Interviewer: The site on this Ribonuclease HII from Spirochaetota mixes exposed tryptophans and leucines with acidic side chains and arginines. How does a 93-residue minibinder cover the greasy patches while satisfying the charges?

The target sequence is: MAGQKKKNQAHPPPVPGACGIDEAGRGPLAGPVTAAAVVLPPRMEVPGLADSKALSPKKRASLRDILISGGAWIGRGWVWPEEIDRLNIHHASLLAMRRAWEDLLLLLDSCPPGEAPHLRAILVDGPHVPPELPMPPGLSLPVRAVVGGDNLYREIMAASIIAKTERDSWMEDYDSRDPRYGFARHKGYPTKNHKEALVRHGPCPIHRRSFRGVLA

The starting binder is: SLLEELERLAEEASKSEEGRRRLRAFLREHHHKISSAELNPDPLAAAAAAVAALDSASSRESMYNEDGTLTAAYYRRLGRKARIYREALERLQ

Backbone model:
């Protein structure tokens, strides 16, 4: 009986038409906060999503490609360092999630009649939801915060993969233009190497100047 | 470029139903690339400030008409953001 508990973890049943939302990049000293909003086709298989607790970068990129080629509906939202400094990281994360939702709505508006998913809920990773998400007239979706949702719902896990993979790719591209800080390796996180580069070179244009240690 | 075409098609969509159909067809093919890291710049603080100012100025504008279609104002905002991002990318090159 004890072994059945782990296999039957209290995952809520799948919610057909669920949109999962997650963000990446709250902790870094540099670069954007990136969010994704994802709806999965009902029969889509995403091998390894349930086993994704410690994904390598290569596995994450592979899952991103599977999601896109498999017909997932994906919206993305970006909030840049100047906006982060003006708002703070909490509100910047919520804005990125709202932008991801709006981007998804634009994609869904492009769908031919009968091909758009039937949305039933919005599930947001973490303790907070973006306020006042826009909705088409006549659509009223529950919007729910799900702490640890990237371990509970495949739609949130997919959003986590997209947000992190997209942000990491952006940081790698920026590193090719300004390699002084090592962004390709640490993605802007406050590693020893990043902090040493900040002491040596000062901040670059994508550093979050309101974050502790960036201007010191 | 895809951002140049998005800018043009968003303007057309703001003016007519034929423009909206053309933008929808374009988005069905290209949305994933347009929204991805490759085409969402910006290391330039000026471009980020310009987008933030645009969003603030239009914060009271509805995204949807009563019939569930996107508003002309929404399409104009989309086109202006596409132009700002395109110009920012061109300055990096």
């Amino acid at each position: 009986m004890a072994g059945q508990k782990k296999k039957n973890q209290a995952h809520p049943p799948p919610v057909p038409g669920a949109c999962g939302i997650d963000e990446a990049g709250r902790g870094p000293l540099a670069g954007p906060v990136t969010a994704a909003a994802v709806v999965l086709p009902p029969r889509m298989e995403v091998p390894g999503l349930a086993d994704s607790k410690a994904l390598s970068p290569k596995k994450r990129a592979s899952l991103r490609d599977i999601l896109i080629s498999g017909g997932a509906w994906i919206g993305r939202g970006w909030v840049w360092p100047e906006e982060i400094d003006r708002l703070n990281i909490h509100h910047a994360s919520l804005l990125a999630m709202r932008r991801a939702w709006e981007d998804l709505l634009l994609l869904l508006d492009s769908c031919p009649p009968g091909e758009a998913p039937h949305l039933r809920a919005i599930l947001v990773d973490g303790p907070h939801v973006p306020p006042e998400l826009p909705m088409p007239p006549g659509l009223s979706l529950p919007v729910r915060a799900v702490v640890g949702g990237d371990n509970l719902y495949r739609e949130i896990m997919a959003a986590s993969i997209i947000a992190k993979t997209e942000r990491d790719s952006w940081m790698e591209d920026y590193d090719s233009r300004d390699p002084r800080y090592g962004f390709a390796r640490h993605k802007g996180y406050p590693t020893k190497n990043h902090k040493e580069a900040l002491v040596r070179h000062g901040p670059c244009p994508i550093h979050r100047r309101s974050f502790r240690g960036v201007l010191a | 470029s895809l951002l140049e075409e998005l800018e043009r098609l968003a303007e057309e969509a703001s003016k007519s139903e034929e423009g909206r159909r053309r933008l929808r067809a374009f988005l069905r093919e290209h949305h994933h690339k347009i929204s991805s890291a490759e085409l969402n710049p910006d290391p330039l603080a000026a471009a980020a400030a310009a987008v933030a100012a645009l969003d603030s100025a239009s914060s009271r504008e509805s995204m949807y008409n009563e019939d569930g279609t996107l508003t002309a104002a929404y399409y104009r905002r989309l086109g202006r953001k596409a132009r700002i991002y395109r110009e920012a990318l061109e300055r990096l090159q």

Designer: It lays a helix and long loops across them. All structures and binding outcomes here are computed, not measured. Each trial mutates the template, meaning the best binder so far.

Interviewer: Is Asn40→Gln + Tyr74→Glu a gain-of-binding variant?

Designer: No, it loses much of its predicted binding and has no reliable placement. In the template, loop residue Asn40 meets target Trp78 and Trp170, while helical Tyr74 covers target Leu106. A charge beside that leucine may be costly, but the mutations are not tested separately.

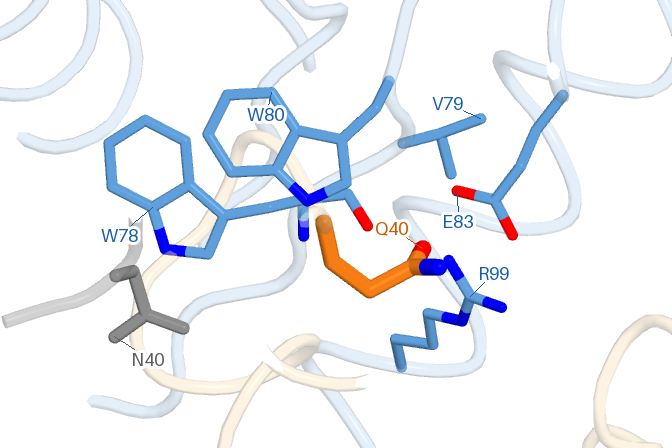
Asn40→Gln overlaid on the template's pose near target Trp78 and Trp80, with the old side chain gray, the new orange and target residues blue. Throughout, dashed lines are the polar contacts of just the one model drawn; the text follows the consensus of the predictions, so the two can differ.

Interviewer: Would His31→Trp + Ser36→Lys mature affinity?

Designer: No, predicted affinity erodes sharply, and the docking becomes uncertain. Helical His31 hydrogen-bonds to the side chain and backbone of target Asp103, an arrangement bulky tryptophan probably cannot copy. Loop residue Ser36 grazes target Arg64 and Arg76, which might repel lysine.

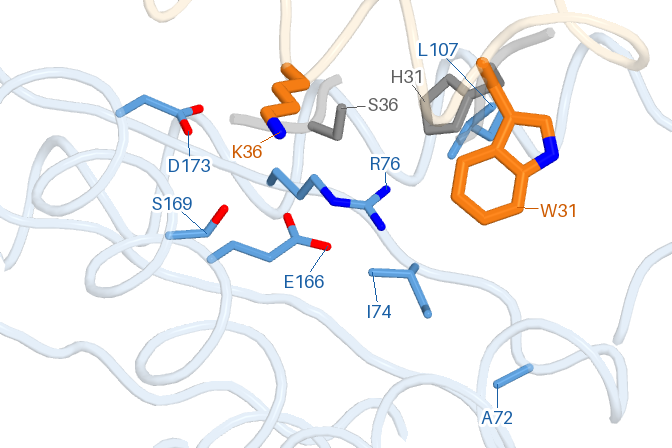
His31→Trp + Ser36→Lys with target Arg76, Leu107 and Glu166.

Interviewer: Is binding diminished with Leu70→Val?

Designer: Yes, in the prediction. Either side chain lies against target Asp109 from this loop, but binder Tyr74 loses target Leu106 as contacts rearrange elsewhere. Leucine's longer reach may help seat the region.

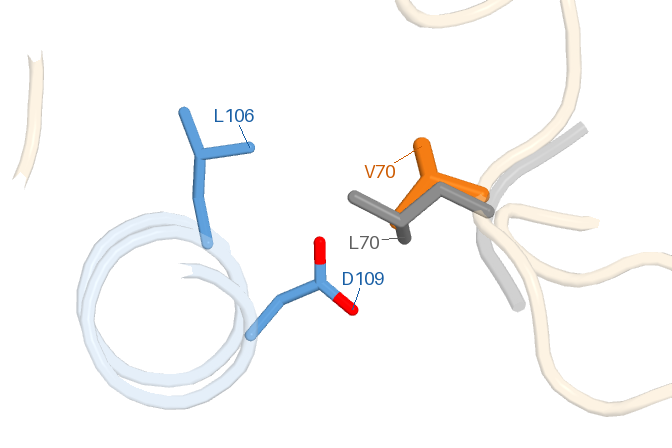
Leu70→Val with target Leu106 and Asp109.

Interviewer: Ser36→Asp + Asn40→Leu: good idea or bad for binding?

Designer: Bad; modelled binding drops. Asp36 touches target Trp78, while position 40 trades Trp78 for Trp80 and keeps its backbone bond to Trp170. Binder Ser35 loses its hydrogen bonds, and binder Glu38 approaches target Glu166, a possible repulsion. Neither mutation can be singled out.

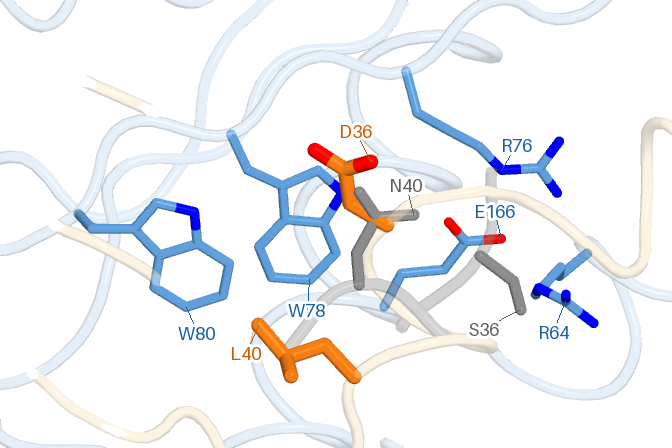
Ser36→Asp + Asn40→Leu with target Arg76, Trp78, Trp80 and Glu166.

Interviewer: Does Ser36→Tyr + Gly68→Ile gain binding?

Designer: No, the predicted loss is large, with no dependable pose. Both original loop residues only skim the target, Gly68 at Pro137. Bulkier replacements could crowd the interface or strain the loops.

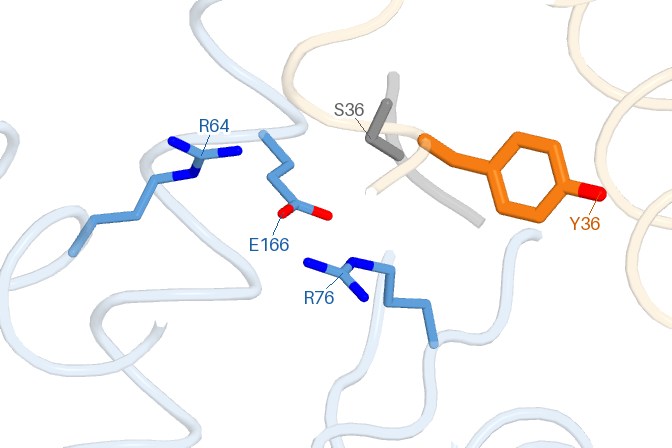
Ser36→Tyr with target Arg64, Arg76 and Glu166.

Interviewer: Is Arg24→Tyr + Ala37→Lys affinity-maturing?

Designer: No, computed affinity erodes and the binder shifts. Helical position 24 exchanges its salt bridge to target Asp109 for a hydrogen bond to Trp73 and contacts around Pro112. Loop residue Ala37 nestles against target Trp78 and Trp170, its backbone bonded to Glu166, whereas Lys37 finds no lasting partner. Lysine may be too long there.

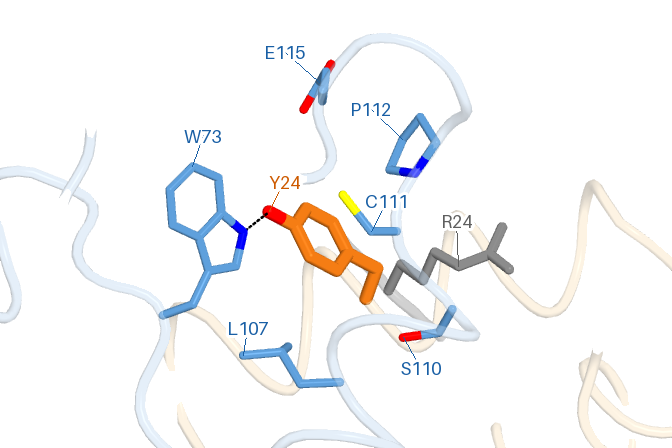
Arg24→Tyr with target Trp73, Ser110 and Pro112, the old binder overlaid on the new pose.

Interviewer: Does Arg24→Met diminish binding?

Designer: No, predicted binding is essentially undiminished. Methionine gives up the salt bridge and hydrogen bond to target Asp109 but still rests against Asp109 and Ser110. A long, flexible side chain apparently suffices without the charge. The template keeps arginine.

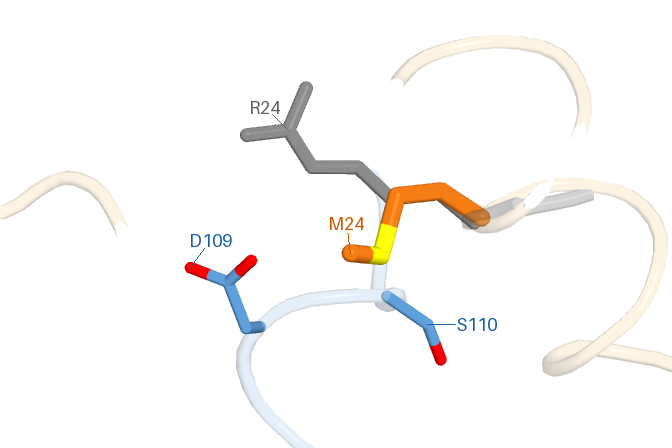
Arg24→Met with target Asp109 and Ser110.

Interviewer: Ser36→Pro + Tyr64→Phe: good or bad?

Designer: Neither; modelled binding holds steady, and the template stays. Loop residue Phe64 covers target Leu105, Met135, Pro136 and Pro137 as tyrosine does, so the hydroxyl seems dispensable. Pro36 touches target Trp78. Binder Ser35 again loses its hydrogen bonds, so that loss alone probably does not explain the Ser36→Asp + Asn40→Leu result.

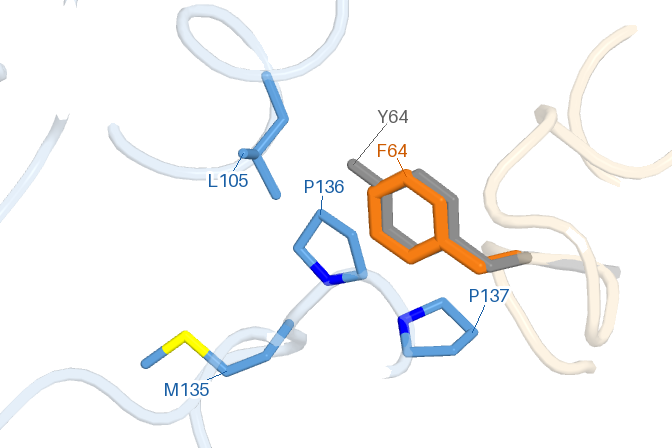
Tyr64→Phe with target Leu105, Met135, Pro136 and Pro137.

Interviewer: Should Leu44→Met + Ala45→Leu count as gain-of-binding?

Designer: Yes, it gains predicted binding and becomes the template. Neither original loop residue has a stable target contact; afterwards Met44 still has none and Leu45 just brushes target Glu82. The contacts do not explain the gain.

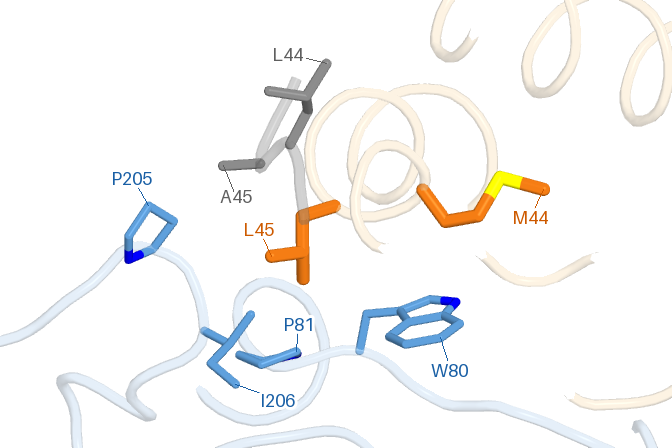
Leu44→Met + Ala45→Leu near target Trp80, Pro81 and Ile206, the old binder overlaid on the new pose.

Interviewer: Would Ser36→Trp + Arg77→Asp mature affinity?

Designer: No, predicted affinity falls steeply and the binder moves. In this template, helical Arg77 forms a salt bridge with target Glu102, which aspartate would tend to repel. Neither new residue holds a target contact, and binder His31 loses its bond to the target's Asp103 backbone. Charge reversal, bulk or both could be responsible.

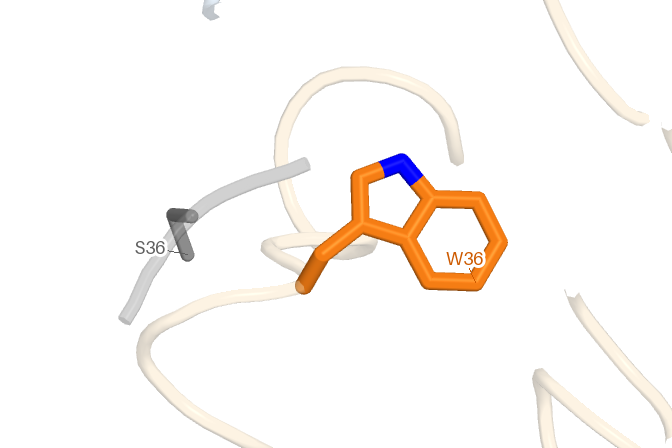
Ser36→Trp, the old binder overlaid on the new pose, with no target residue near enough to draw.

Interviewer: Is binding diminished with Leu39→Met + Ala49→Pro?

Designer: No, it is predicted to be enhanced, and both mutations enter the template. Loop position 39 stays without a firm partner, while Pro49 settles against target Glu82, which alanine only grazes. Proline may also stiffen the loop, though its share is not isolated. Binder His32 loses a hydrogen bond to target Arg76.

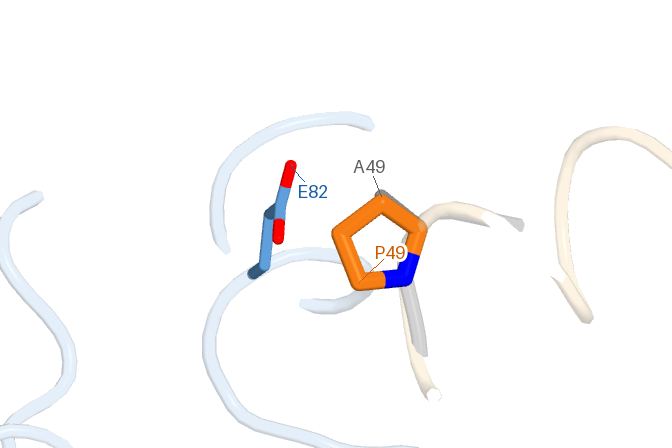
Ala49→Pro with target Glu82.

Interviewer: Good idea or bad: Glu66→Val + Leu78→Ala?

Designer: Bad; expected binding drops. Loop position 66 skims target Pro137 either way, but shortening helical Leu78 removes its contact with target Leu106. That lost hydrophobic cover is the likelier cause.

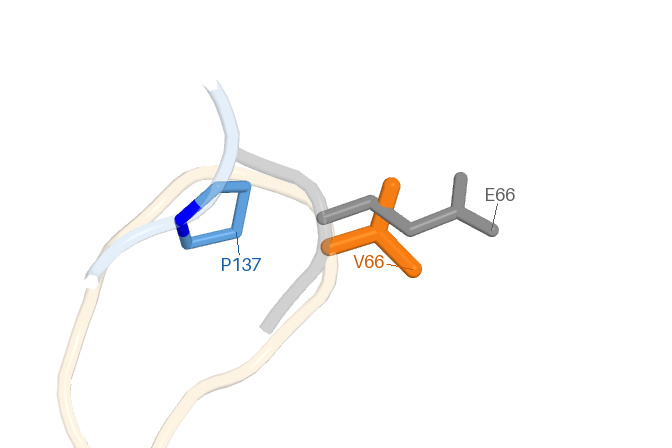
Glu66→Val with target Pro137.

Interviewer: Is Ala52→Ser + Leu70→Lys gain-of-binding?

Designer: No, predicted binding suffers badly, even though Lys70 forms a salt bridge with target Asp109. Helical position 52 loosens its contact with target Glu83, and binder Met63 and Tyr64 both lose target Leu105. As with valine, replacing Leu70 coincides with lost hydrophobic contacts nearby, though serine may contribute.

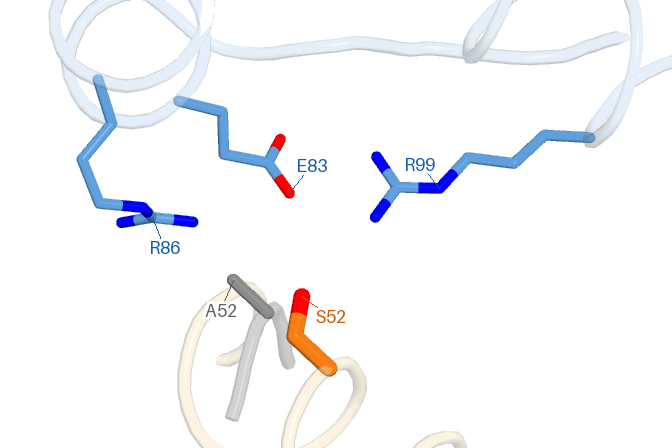
Ala52→Ser with target Glu83, Arg86 and Arg99.

Interviewer: Is His32→Asn an affinity-maturing change?

Designer: Yes, it matures predicted affinity and joins the template. Helical His32 by now only brushes target Arg76; asparagine hydrogen-bonds to it and touches target Ile68. The compact amide plausibly accepts arginine's hydrogen bond more easily here. Binder Asp42 and Tyr85 also engage target Trp80, and binder Met63 reaches target Glu102.

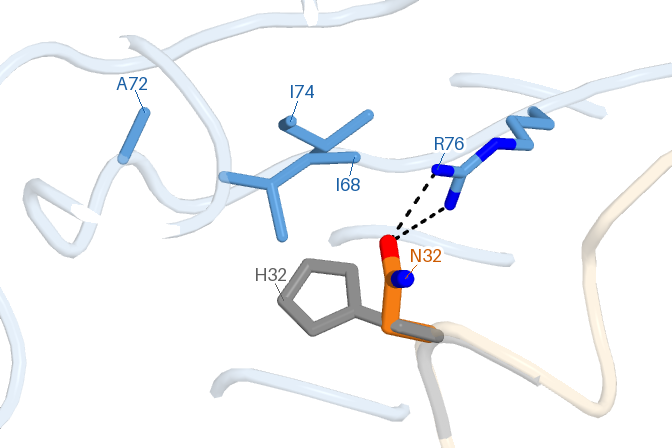
His32→Asn with target Ile68, Ile74 and Arg76.

Interviewer: Does Asp42→Ala + Leu78→Phe diminish binding?

Designer: Yes, greatly, in the prediction. Loop position 42 leaves target Trp80 for Tyr174, and binder Pro43 and Met44 lose target Trp80 and Glu82 respectively. Phe78 still touches target Leu106. The loop may be displaced, or the ring may fit poorly.

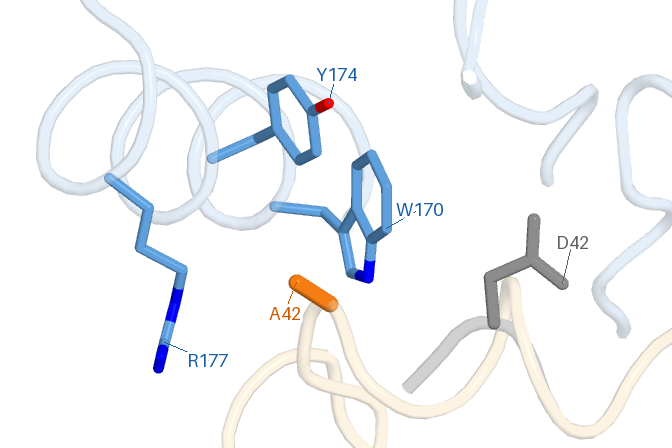
Asp42→Ala with target Trp170, Tyr174 and Arg177, the old binder overlaid on the new pose.

Interviewer: Which design comes out best overall?

Designer: The one carrying His32→Asn + Leu39→Met + Leu44→Met + Ala45→Leu + Ala49→Pro. Its predicted binding is far better than the start's, with a confidently modelled interface.

Its sequence is: SLLEELERLAEEASKSEEGRRRLRAFLREHHNKISSAEMNPDPMLAAAPAVAALDSASSRESMYNEDGTLTAAYYRRLGRKARIYREALERLQ

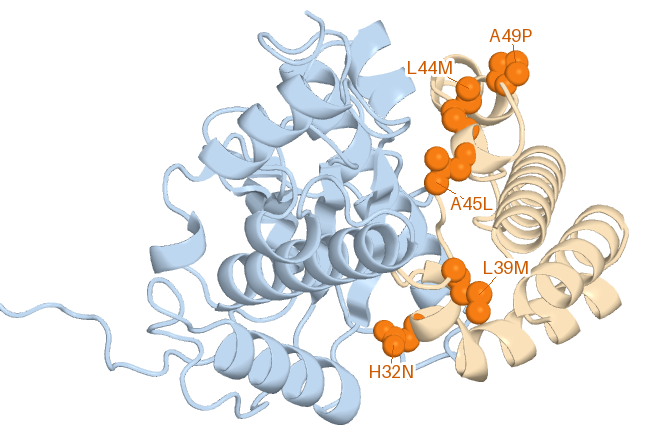
The whole final complex, with the target pale blue, the binder pale orange and the mutated side chains as orange spheres.

Interviewer: What does this target want from a binder?

Designer: The predictions favor hydrophobic cover on one side: binder Leu27, Tyr74 and Leu78 over target Leu106, Met63 and an aromatic ring at 64 over target Leu105 and the proline-rich loop, and leucine at 70. Among polar contacts, they favor binder His31 at target Asp103 and Asn32 at target Arg76. Position 24 accepts arginine or methionine.

Around the target's tryptophans, the best model keeps a small Ala37, with Asn40, Asp42, Pro43 and Tyr85 against Trp80. Binder Met44 ends up against target Glu82, and Leu45 against target Tyr174.

The predictions argue against shortening Leu70. More tentatively, since these mutations come in pairs, avoid bulk at 31, 36, 37 or 68, acids at 74 or 77, resizing Leu78, and trading hydrophobic contact for a salt bridge.